The target is a putative N-acetyltransferase, YafP, from Lactobacillus brevis KB290, and the sequence shown may be one domain of it. The binder is a minibinder of 78 residues. Every structure here, and every verdict on binding, comes from a computer model of the complex; none of it is a laboratory measurement.

Target sequence: MRLKTYEAKDLFDAYQLFRETVQKVNSHDYSPAQITAWLGPDTPAVQAKWQATLLDHQTYTAWQDDELVGFADMTSTGYLDRLYVSADHQGEGIGRELVTALEQAIPVSQYETAASITARPFFMAQGYQVIKQNTVVRDSVAMANFSMVKKANK

Starting binder sequence: QKYKALALLKGTLEYLKELFASAKENKGNRKKHKRRASFFLKIFMVINSEKVEDFTEDEIEKLIERFEEYVEEEEKKQ

Predicted structure:
């Protein structure tokens, strides 16, 4: 497994991995209506917005040979925005390596994320702590997530 | 911001160059590369304020061919 900095050409693979992972992995903790709302419409306008933010944020891709197996991005303020690992490669340490690389690349006093029900145990294992449970509404569908923080090493 | 717009355009051109080179080497991948080319072309159209639905799939294919020609011409300048 090899980490690389995100490139514009990676969007097709990254966006597909996002949609597939939510459908296959997050569906264990969320209803079909919640999954549909999470994914949102699959349109060029949405895809262009993804490209813009993935290029603007610090974004790493994880590869096994020529297969994209994960990616994650973090804003310059230390907000971990997205983390997706292939459904076929869960439990292989890919998420840990992505998060570690992001935190090393962006030295801030406190890291933050909004973790799904699915991702909460993973972020706890990375040293994040829950500070609030939220109800988020998308397209009139309510979903739970968790605001989590991690204080940086001194 | 201007950096974001330039990066998106550059990414589209570089990816189309890769697809063109790959298509020459492996005919078995042509359908997969066509899907990728169409994906990035439609994003490029949105960035340039074009309405994707105003184009047929045949017109999209012709635009892909024009991008391939453009890439070939740019490579001759190097």
């Amino acid at each position: 497994m090899r980490l690389k900095t995100y490139e514009a050409k990676d969007l097709f693979d990254a966006y597909q991995l996002f949609r597939e992972t939510v459908q296959k992995v997050n569906s264990h903790d969320y209803s079909p209506a919640q999954i549909t709302a999470w994914l949102g419409p699959d349109t060029p306008a949405v895809q262009a917005k993804w490209q813009a933010t993935l290029l603007d944020h610090q974004t790493y891709t994880a590869w096994q040979d020529d297969e994209l197996v994960g990616f994650a991005d973090m804003t310059s303020t230390g907000y971990l925005d997205r983390l997706y690992v292939s459904a076929d490669h869960q439990g292989e340490g890919i998420g840990r390596e992505l998060v570690t690389a992001l935190e090393q690349a962006i030295p801030v006093s406190q890291y933050e994320t909004a973790a799904s029900i699915t991702a909460r145990p993973f972020f706890m294992a990375q040293g994040y702590q829950v500070i609030k449970q939220n109800t988020v509404v998308r397209d009139s569908v309510a979903m739970a997530n968790f605001s989590m923080v991690k204080k940086a090493n001194k | 911001q201007k950096y974001k717009a330039l990066a998106l355009l550059k990414g589209t051109l570089e990816y189309l160059k890769e697809l063109f080179a790959s298509a020459k080497e492996n005919k078995g991948n042509r359908k997969k590369h066509k899907r990728r080319a169409s994906f990035f072309l439609k994003i490029f159209m949105v960035i340039n304020s074009e309405k994707v639905e105003d184009f047929t799939e045949d017109e999209i294919e012709k635009l892909i061919e024009r991008f391939e020609e453009y890439v070939e011409e740019e490579e001759k300048k190097q």

The site lies on two helical stretches of the target. One runs from Ala8 to Asp13 and offers Lys9, Leu11, Phe12 and the acidic Asp13. The other runs from Pro44 to Leu55 and offers Pro44, Ala45, Gln47, Ala48, Gln51 and Ala52. The surface is thus mostly greasy, with charge at its edges. The starting binder covers it mainly with its helix 2: Arg35, Arg36, Phe39 and Phe40 lie along the first stretch, while Lys42, Ile43 and Val46 lie along the second. Leu8 and Tyr15 of helix 1 and Val52 of a loop add to the edges.

What happens when the starting design takes three mutations, lysine 4 to arginine in the N-terminal loop, and phenylalanine 40 to isoleucine and lysine 42 to glutamate in helix 2?

Prediction: The variant is computed to be strongly unfavorable, and the starting design stays the best so far. Phe40 had covered the target's Lys9, Leu11 and Phe12, Lys42 had rested on Pro44, and Lys4 had only grazed Asp56. The model no longer finds a dependable docked position. Losing the aromatic ring may matter, but the three mutations are not separated.

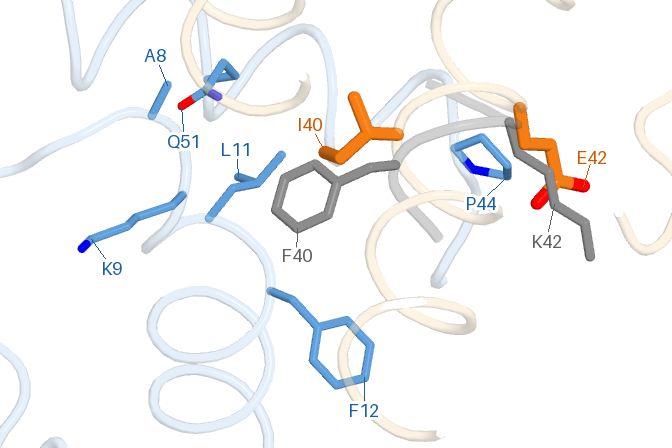
Phenylalanine 40 to isoleucine and lysine 42 to glutamate, old side chains gray and new ones orange, near the target's Lys9, Leu11, Phe12 and Pro44 in blue. Throughout, dashed lines are the polar contacts of just the one model drawn; the text goes by what most predictions agree on, which may be fewer bonds.

What does isoleucine 43 to alanine, in the middle of helix 2, do by itself?

Prediction: This mutation is predicted to destabilize the complex severely, so it is not kept. Ile43 sits against the target's Gln47 and Ala48, and with alanine the docking becomes uncertain. The likely reason is size: alanine is too small to fill the space isoleucine occupied.

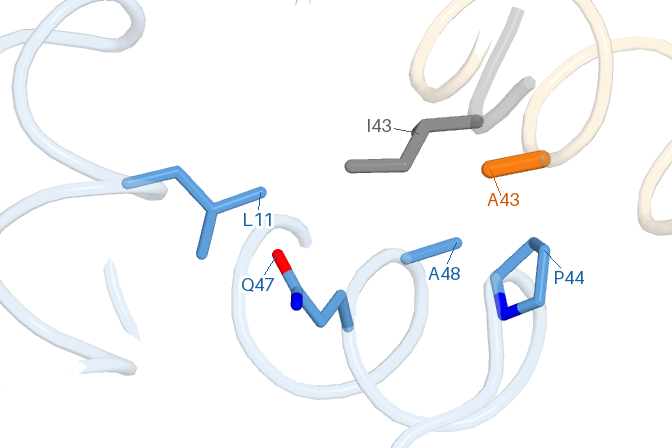
Isoleucine 43 to alanine, with the target's Leu11, Pro44, Gln47 and Ala48.

How does the design respond to glycine 11 to aspartate in helix 1?

Prediction: The variant is predicted to bind more tightly, and becomes the best design so far. Neither residue holds a lasting contact with the target, so the contacts do not explain the gain. Glycine tends to loosen helices, so a steadier helix 1 is one possibility.

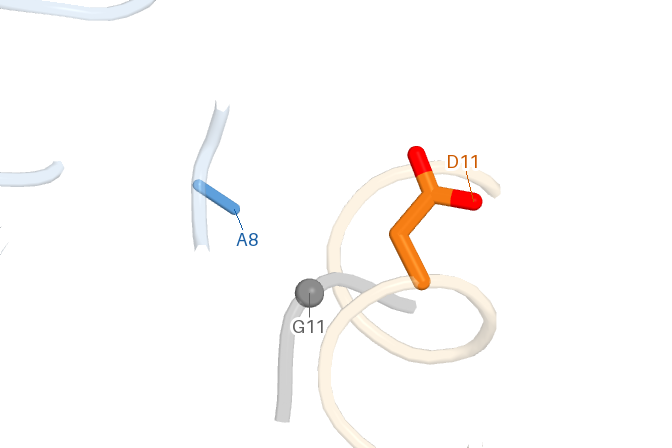
Glycine 11 to aspartate, with the target's Ala8.

Next, what does serine 49 to glycine do in the loop after helix 2?

Prediction: It is computed to be favorable, and the mutation is carried forward. Position 49 does not touch the target before or after. Elsewhere, the binder's Phe39 gains a contact with the target's Tyr15, but how the loop mutation would cause that is unclear.

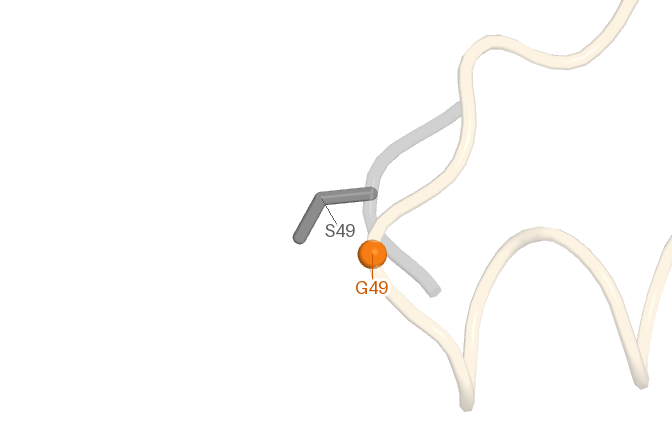
Serine 49 to glycine, with no target residue close enough to be drawn.

Suppose lysine 4 becomes leucine in the N-terminal loop, leucine 8 becomes aspartate in helix 1 and tyrosine 70 becomes tryptophan in helix 3. Is the combination better or worse?

Prediction: Together the mutations are predicted to strengthen binding, and this variant is the new best. Leu4 now covers the target's Gln51 and Ala52, where Lys4 had no lasting contact. Asp8 keeps Leu55 but gives up Ala8, and position 70 touches nothing on the target. Val46 gains Ala48, while Phe39 loses Tyr15. The greasy Leu4 is a plausible contributor, though the credit cannot be divided.

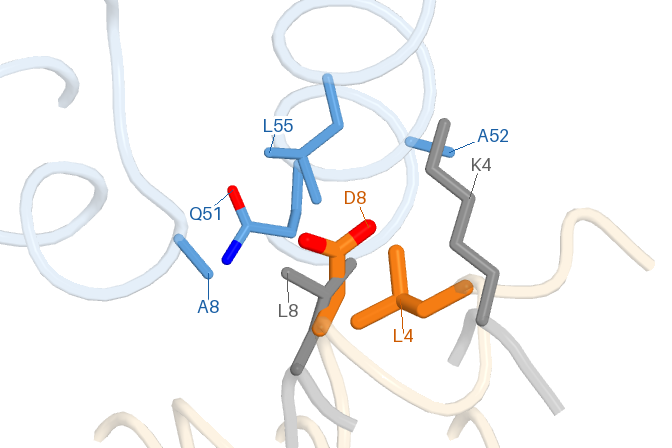
Leucine 8 to aspartate and lysine 4 to leucine, with the target's Ala8, Gln51, Ala52 and Leu55.

What if arginine 36, in helix 2, is cut back to alanine?

Prediction: The loss is large: the variant is predicted to bind much more weakly, and is dropped. Arg36 touches the target's Phe12 and forms a salt bridge with Asp13. Ala36 still reaches Phe12, but the salt bridge is gone and the binder shifts in its modelled position. The missing positive charge probably explains much of this.

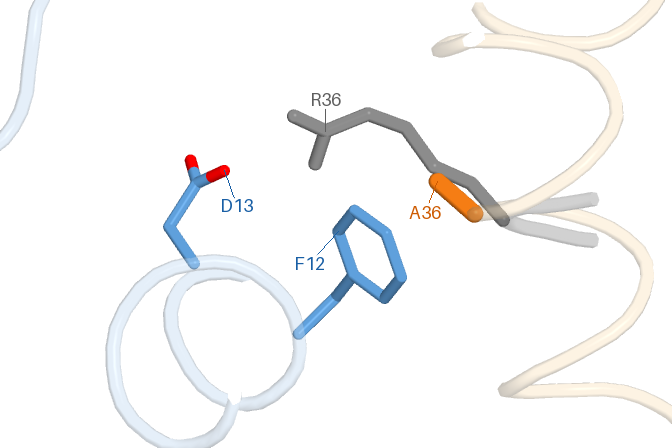
Arginine 36 to alanine, with the target's Phe12 and Asp13.

And if the same arginine 36 becomes lysine instead?

Prediction: The change is computed to be neutral, so the best design so far stands. Lys36 keeps both the contact with the target's Phe12 and the salt bridge with Asp13. Beside an acidic residue, a positive charge seems to matter more than which side chain carries it.

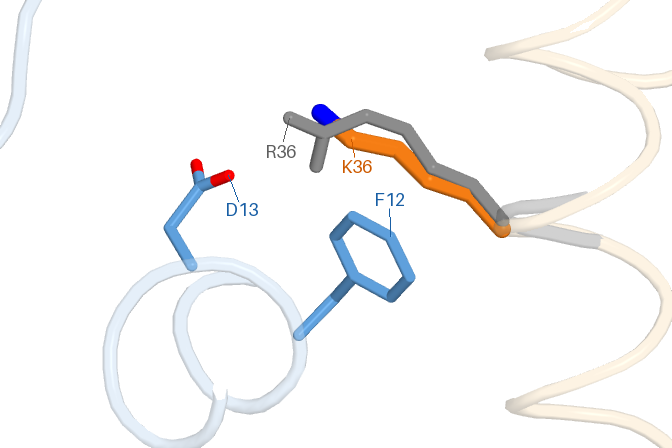
Arginine 36 to lysine, with the target's Phe12 and Asp13.

What follows from four mutations at once: lysine 2 and leucine 4 to phenylalanine in the loop, and phenylalanine 40 to glycine and valine 46 to phenylalanine in helix 2?

Prediction: The set is predicted to destabilize the complex badly, and is not adopted. Lys2 had touched the target's Ala52, Leu4 had covered Gln51 and Ala52, Phe40 had covered Lys9, Leu11 and Phe12, and Val46 had met Pro44, Ala45 and Ala48. No reliable docking remains. Glycine leaves nothing to cover the site at position 40, but the share of each mutation is unknown.

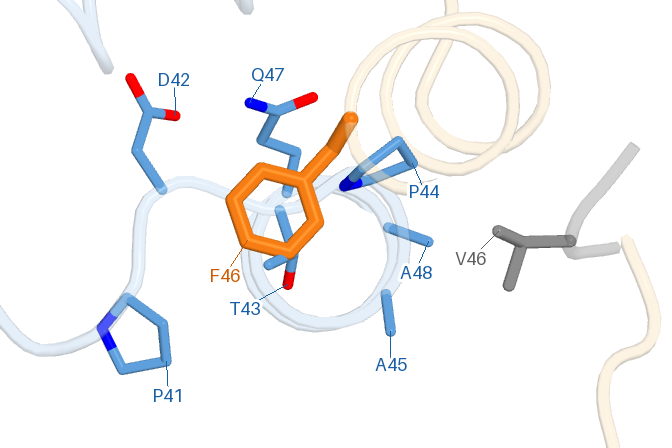
Valine 46 to phenylalanine, with the variant laid onto the earlier design's pose, near the target's Pro44, Ala45, Gln47 and Ala48.

How does the complex fare with aspartate 8 to phenylalanine in helix 1, plus arginine 36 to valine and phenylalanine 39 to leucine in helix 2?

Prediction: It is computed to be highly unfavorable, and the earlier design is retained. Asp8 had touched the target's Leu55, Arg36 had paired with Asp13, and Phe39 had lain across Leu11, Phe12 and Gln47. The docked position is now unreliable. Valine cannot replace arginine's charge, which may be part of the cause.

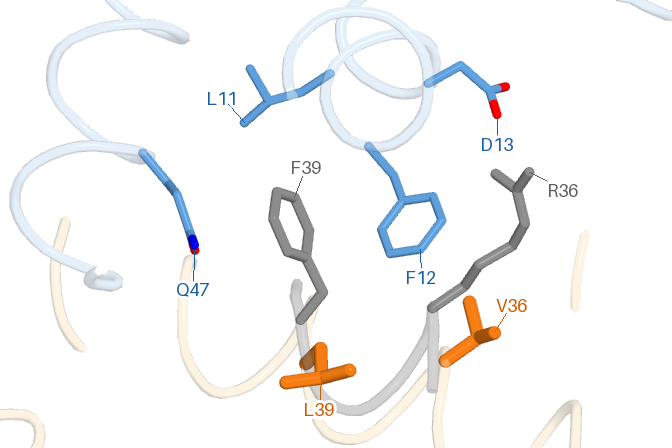
Phenylalanine 39 to leucine and arginine 36 to valine, with the variant laid onto the earlier design's pose, near the target's Leu11, Phe12, Asp13 and Gln47.

Can helix 2 take phenylalanine 39 to valine, lysine 42 to tryptophan and isoleucine 43 to phenylalanine together?

Prediction: This variant is predicted to weaken binding greatly, and goes no further. The old side chains met the target's Leu11, Phe12 and Gln47 (Phe39), Pro44 (Lys42), and Gln47 and Ala48 (Ile43). The model cannot place the new ones with confidence. A mismatch of sizes is a reasonable guess, with no single culprit identified.

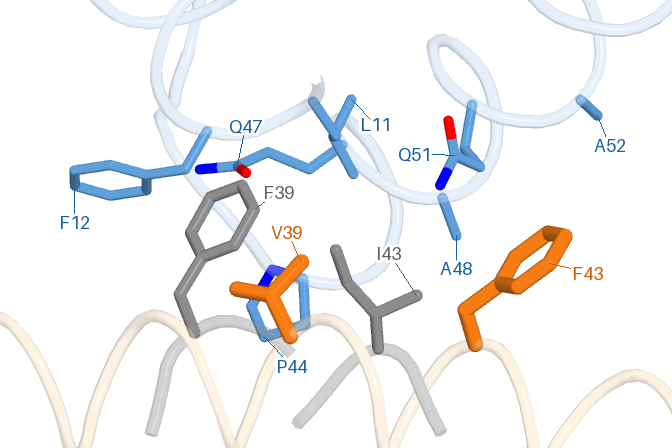
Isoleucine 43 to phenylalanine and phenylalanine 39 to valine, with the target's Leu11, Phe12, Gln47 and Ala48.

What is the effect of lysine 2 to valine in the loop, alanine 23 to isoleucine in helix 1, and lysine 32 to leucine and phenylalanine 40 to tyrosine in helix 2?

Prediction: The four are predicted to stabilize the complex, and the variant becomes the best design so far. Val2 trades the target's Ala52 for Ala48 and Lys49. Leu32 newly meets Phe12, and Tyr40 keeps all of Phe40's contacts while its side chain adds a hydrogen bond to the target's backbone. Ile23 has no lasting contact. More greasy contact may help, but the mutations are not told apart.

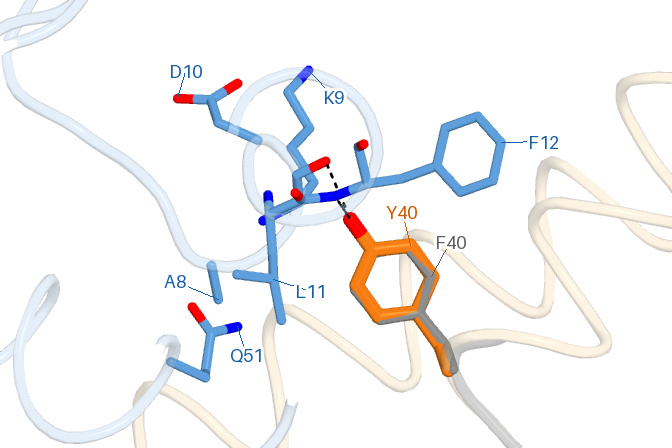
Phenylalanine 40 to tyrosine, with the target's Lys9, Leu11 and Phe12.

Now tyrosine 3 becomes lysine in the loop, and in helix 2 arginine 36 becomes lysine and isoleucine 43 becomes valine. Which way does the balance move?

Prediction: It hardly moves; the variant is computed to be neutral and is not taken up. Position 3 still only brushes the target's Ala52, Lys36 keeps Phe12 and the salt bridge with Asp13, and Val43 keeps Gln47 and Ala48. Leu4 also gains Leu55. Valine is apparently still bulky enough at position 43.

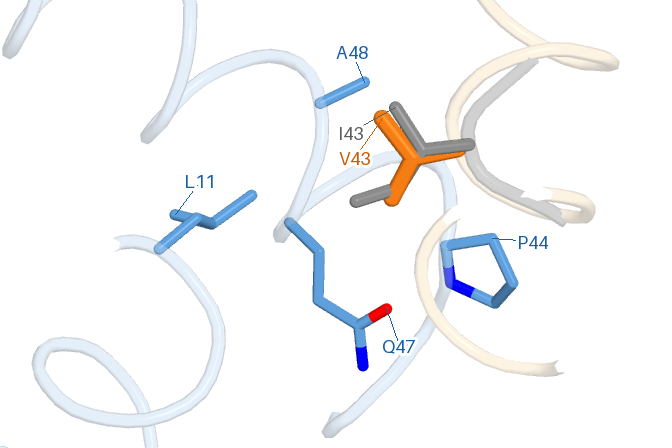
Isoleucine 43 to valine, with the target's Leu11, Pro44, Gln47 and Ala48.

Does aspartate 54 to threonine, in the loop before helix 3, alter the outcome?

Prediction: No real change is predicted, and the best design so far remains. Neither side chain has a lasting contact with the target, which fits the flat result.

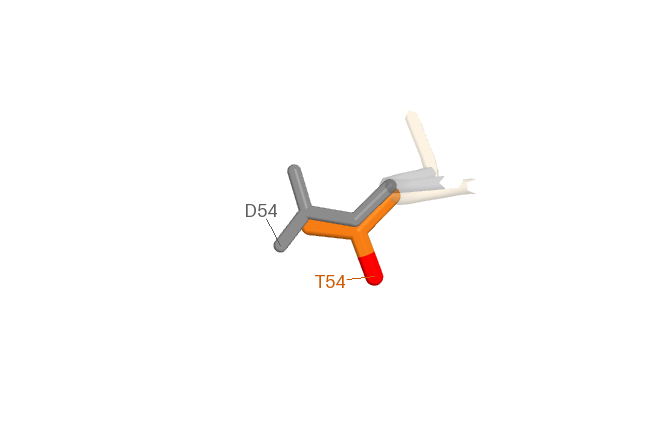
Aspartate 54 to threonine, with no target residue close enough to be drawn.

What about alanine 7 to lysine in helix 1, with leucine 63 to lysine and valine 71 to isoleucine in helix 3?

Prediction: The trio is computed to be neither favorable nor unfavorable, and is left out. None of these positions holds the target before or after, so little direct effect on the interface would be expected.

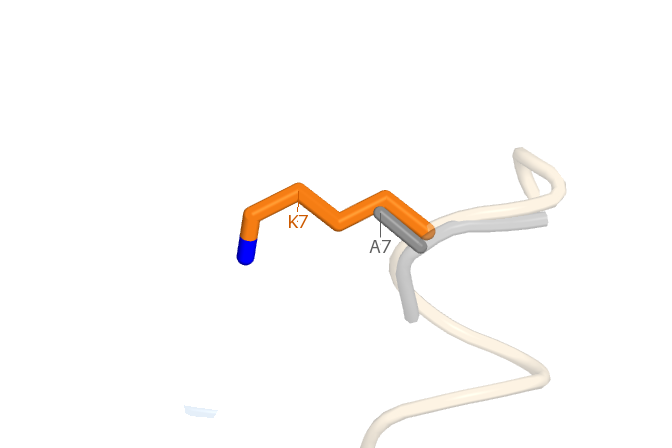
Alanine 7 to lysine, with no target residue close enough to be drawn.

What do tyrosine 3 to aspartate, tyrosine 15 to methionine, and lysine 42 and isoleucine 43 to glutamate do together?

Prediction: They are predicted to destabilize the complex strongly, and the previous design is kept. Tyr15 had touched the target's Lys9, Lys42 had met Pro44, and Ile43 had met Gln47 and Ala48; Tyr3 had barely reached Ala52. Confident docking is lost. A charged glutamate probably suits Ile43's greasy place poorly, though the mutations were made together.

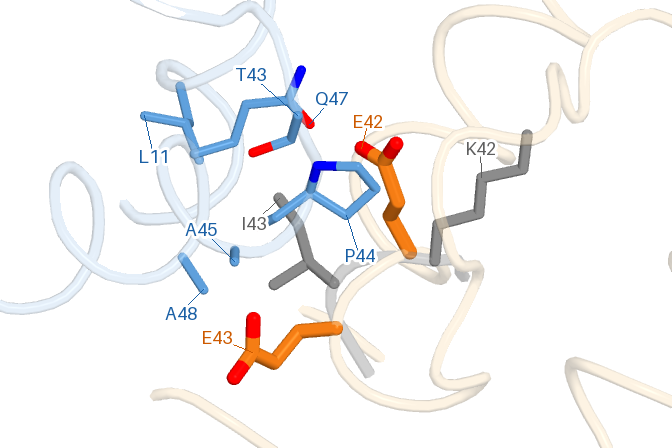
Isoleucine 43 and lysine 42 to glutamate, with the variant laid onto the earlier design's pose, near the target's Pro44, Ala45, Gln47 and Ala48.

How does the design take tyrosine 15 to histidine in helix 1, with arginine 36 to lysine and tyrosine 40 to phenylalanine in helix 2?

Prediction: Binding is predicted to be essentially unchanged, so nothing is carried forward. His15 keeps the target's Lys9, and Lys36 keeps Phe12 and Asp13. Phe40 loses the hydrogen bond but still covers Lys9, Leu11 and Phe12. The aromatic ring may therefore count for more than the hydroxyl.

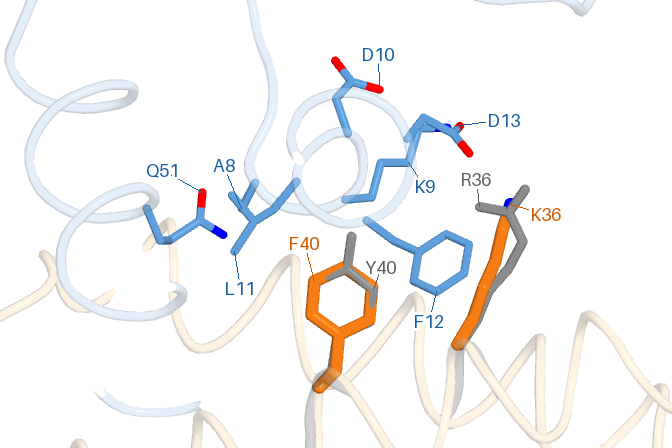
Tyrosine 40 to phenylalanine and arginine 36 to lysine, with the target's Lys9, Leu11, Phe12 and Asp13.

What does valine 52 to proline do in the loop between helices 2 and 3?

Prediction: The mutation is computed to be very unfavorable, and is rejected. Yet Pro52 still touches the target's Pro44, just as Val52 did, so the contacts do not account for the loss. Proline's rigid backbone may disturb the loop.

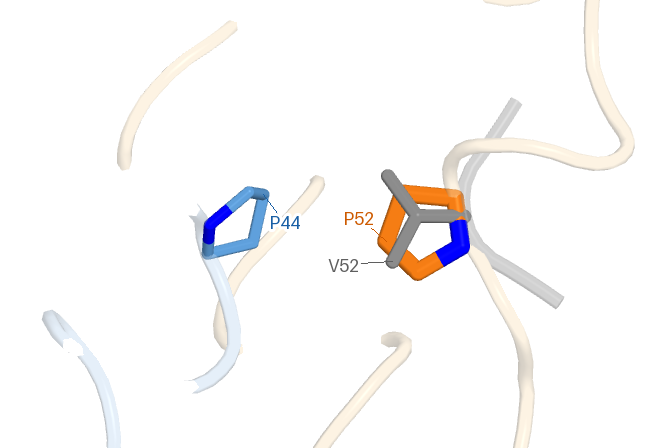
Valine 52 to proline, with the target's Pro44.

What becomes of the complex when arginine 36 to valine is made alone?

Prediction: It is predicted to bind far more weakly, and the best design so far holds its place. Arg36's contact with the target's Phe12 and its salt bridge with Asp13 are no longer confidently modelled. Like alanine, valine has no charge to offer Asp13.

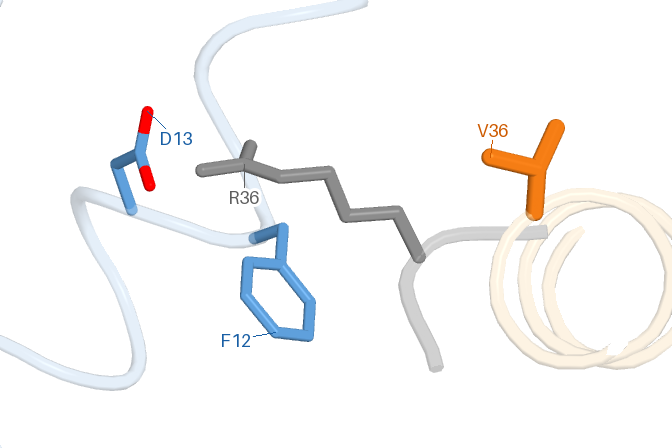
Arginine 36 to valine, with the variant laid onto the earlier design's pose, near the target's Phe12 and Asp13.

What if valine 2 becomes isoleucine in the loop, aspartate 8 becomes asparagine in helix 1, and arginine 35 becomes lysine and tyrosine 40 becomes histidine in helix 2?

Prediction: The combination is predicted to weaken binding sharply, and is not kept. Ile2 loses the target's Ala48 and Lys49, and His40 keeps only Lys9, without Leu11, Phe12 or the hydrogen bond. Leu4 loses Ala52 and Val46 loses Ala48, while Asn8 and Lys35 keep their contacts. Histidine's smaller, more polar ring may cover the greasy patch less well, but the effects are not isolated.

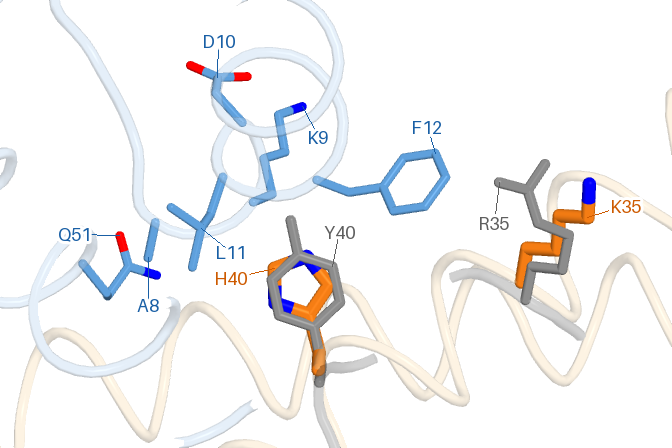
Tyrosine 40 to histidine and arginine 35 to lysine, with the target's Lys9, Leu11 and Phe12.

The overall best is the variant that brought in Val2, Ile23, Leu32 and Tyr40, on top of the earlier Leu4, Asp8, Asp11, Gly49 and Trp70. It is predicted to bind much more tightly than the starting design, with a confidently modelled interface.

Final binder sequence: QVYLALADLKDTLEYLKELFASIKENKGNRKLHKRRASFYLKIFMVINGEKVEDFTEDEIEKLIERFEEWVEEEEKKQ

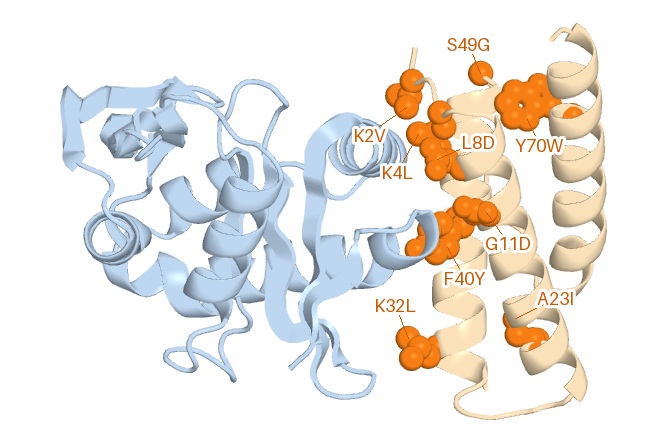
The whole final complex, target pale blue and binder pale orange, with the side chains that differ from the start as orange spheres.

What does this target want from a binder? The predictions favor a helix 2 that carries most of the interface. Position 36 needs a positive charge for the target's Asp13: arginine and lysine serve alike, while alanine and valine each fail alone. Position 43 needs a branched, greasy side chain against Gln47 and Ala48; isoleucine and valine suit, and alanine is too small. Position 40 favors phenylalanine or tyrosine over Lys9, Leu11 and Phe12. Phe39 is best kept, though its replacements were tried only in groups. The same doubt covers Lys42, whose swaps to glutamate and tryptophan appeared only in failing sets. In the loops, Val52 should not become proline, and greasy Val2 and Leu4 look helpful near Ala48 to Ala52, though neither was tested alone. Finally, Asp11 and Gly49 are each predicted to help without touching the target, so residues away from the interface deserve attention too.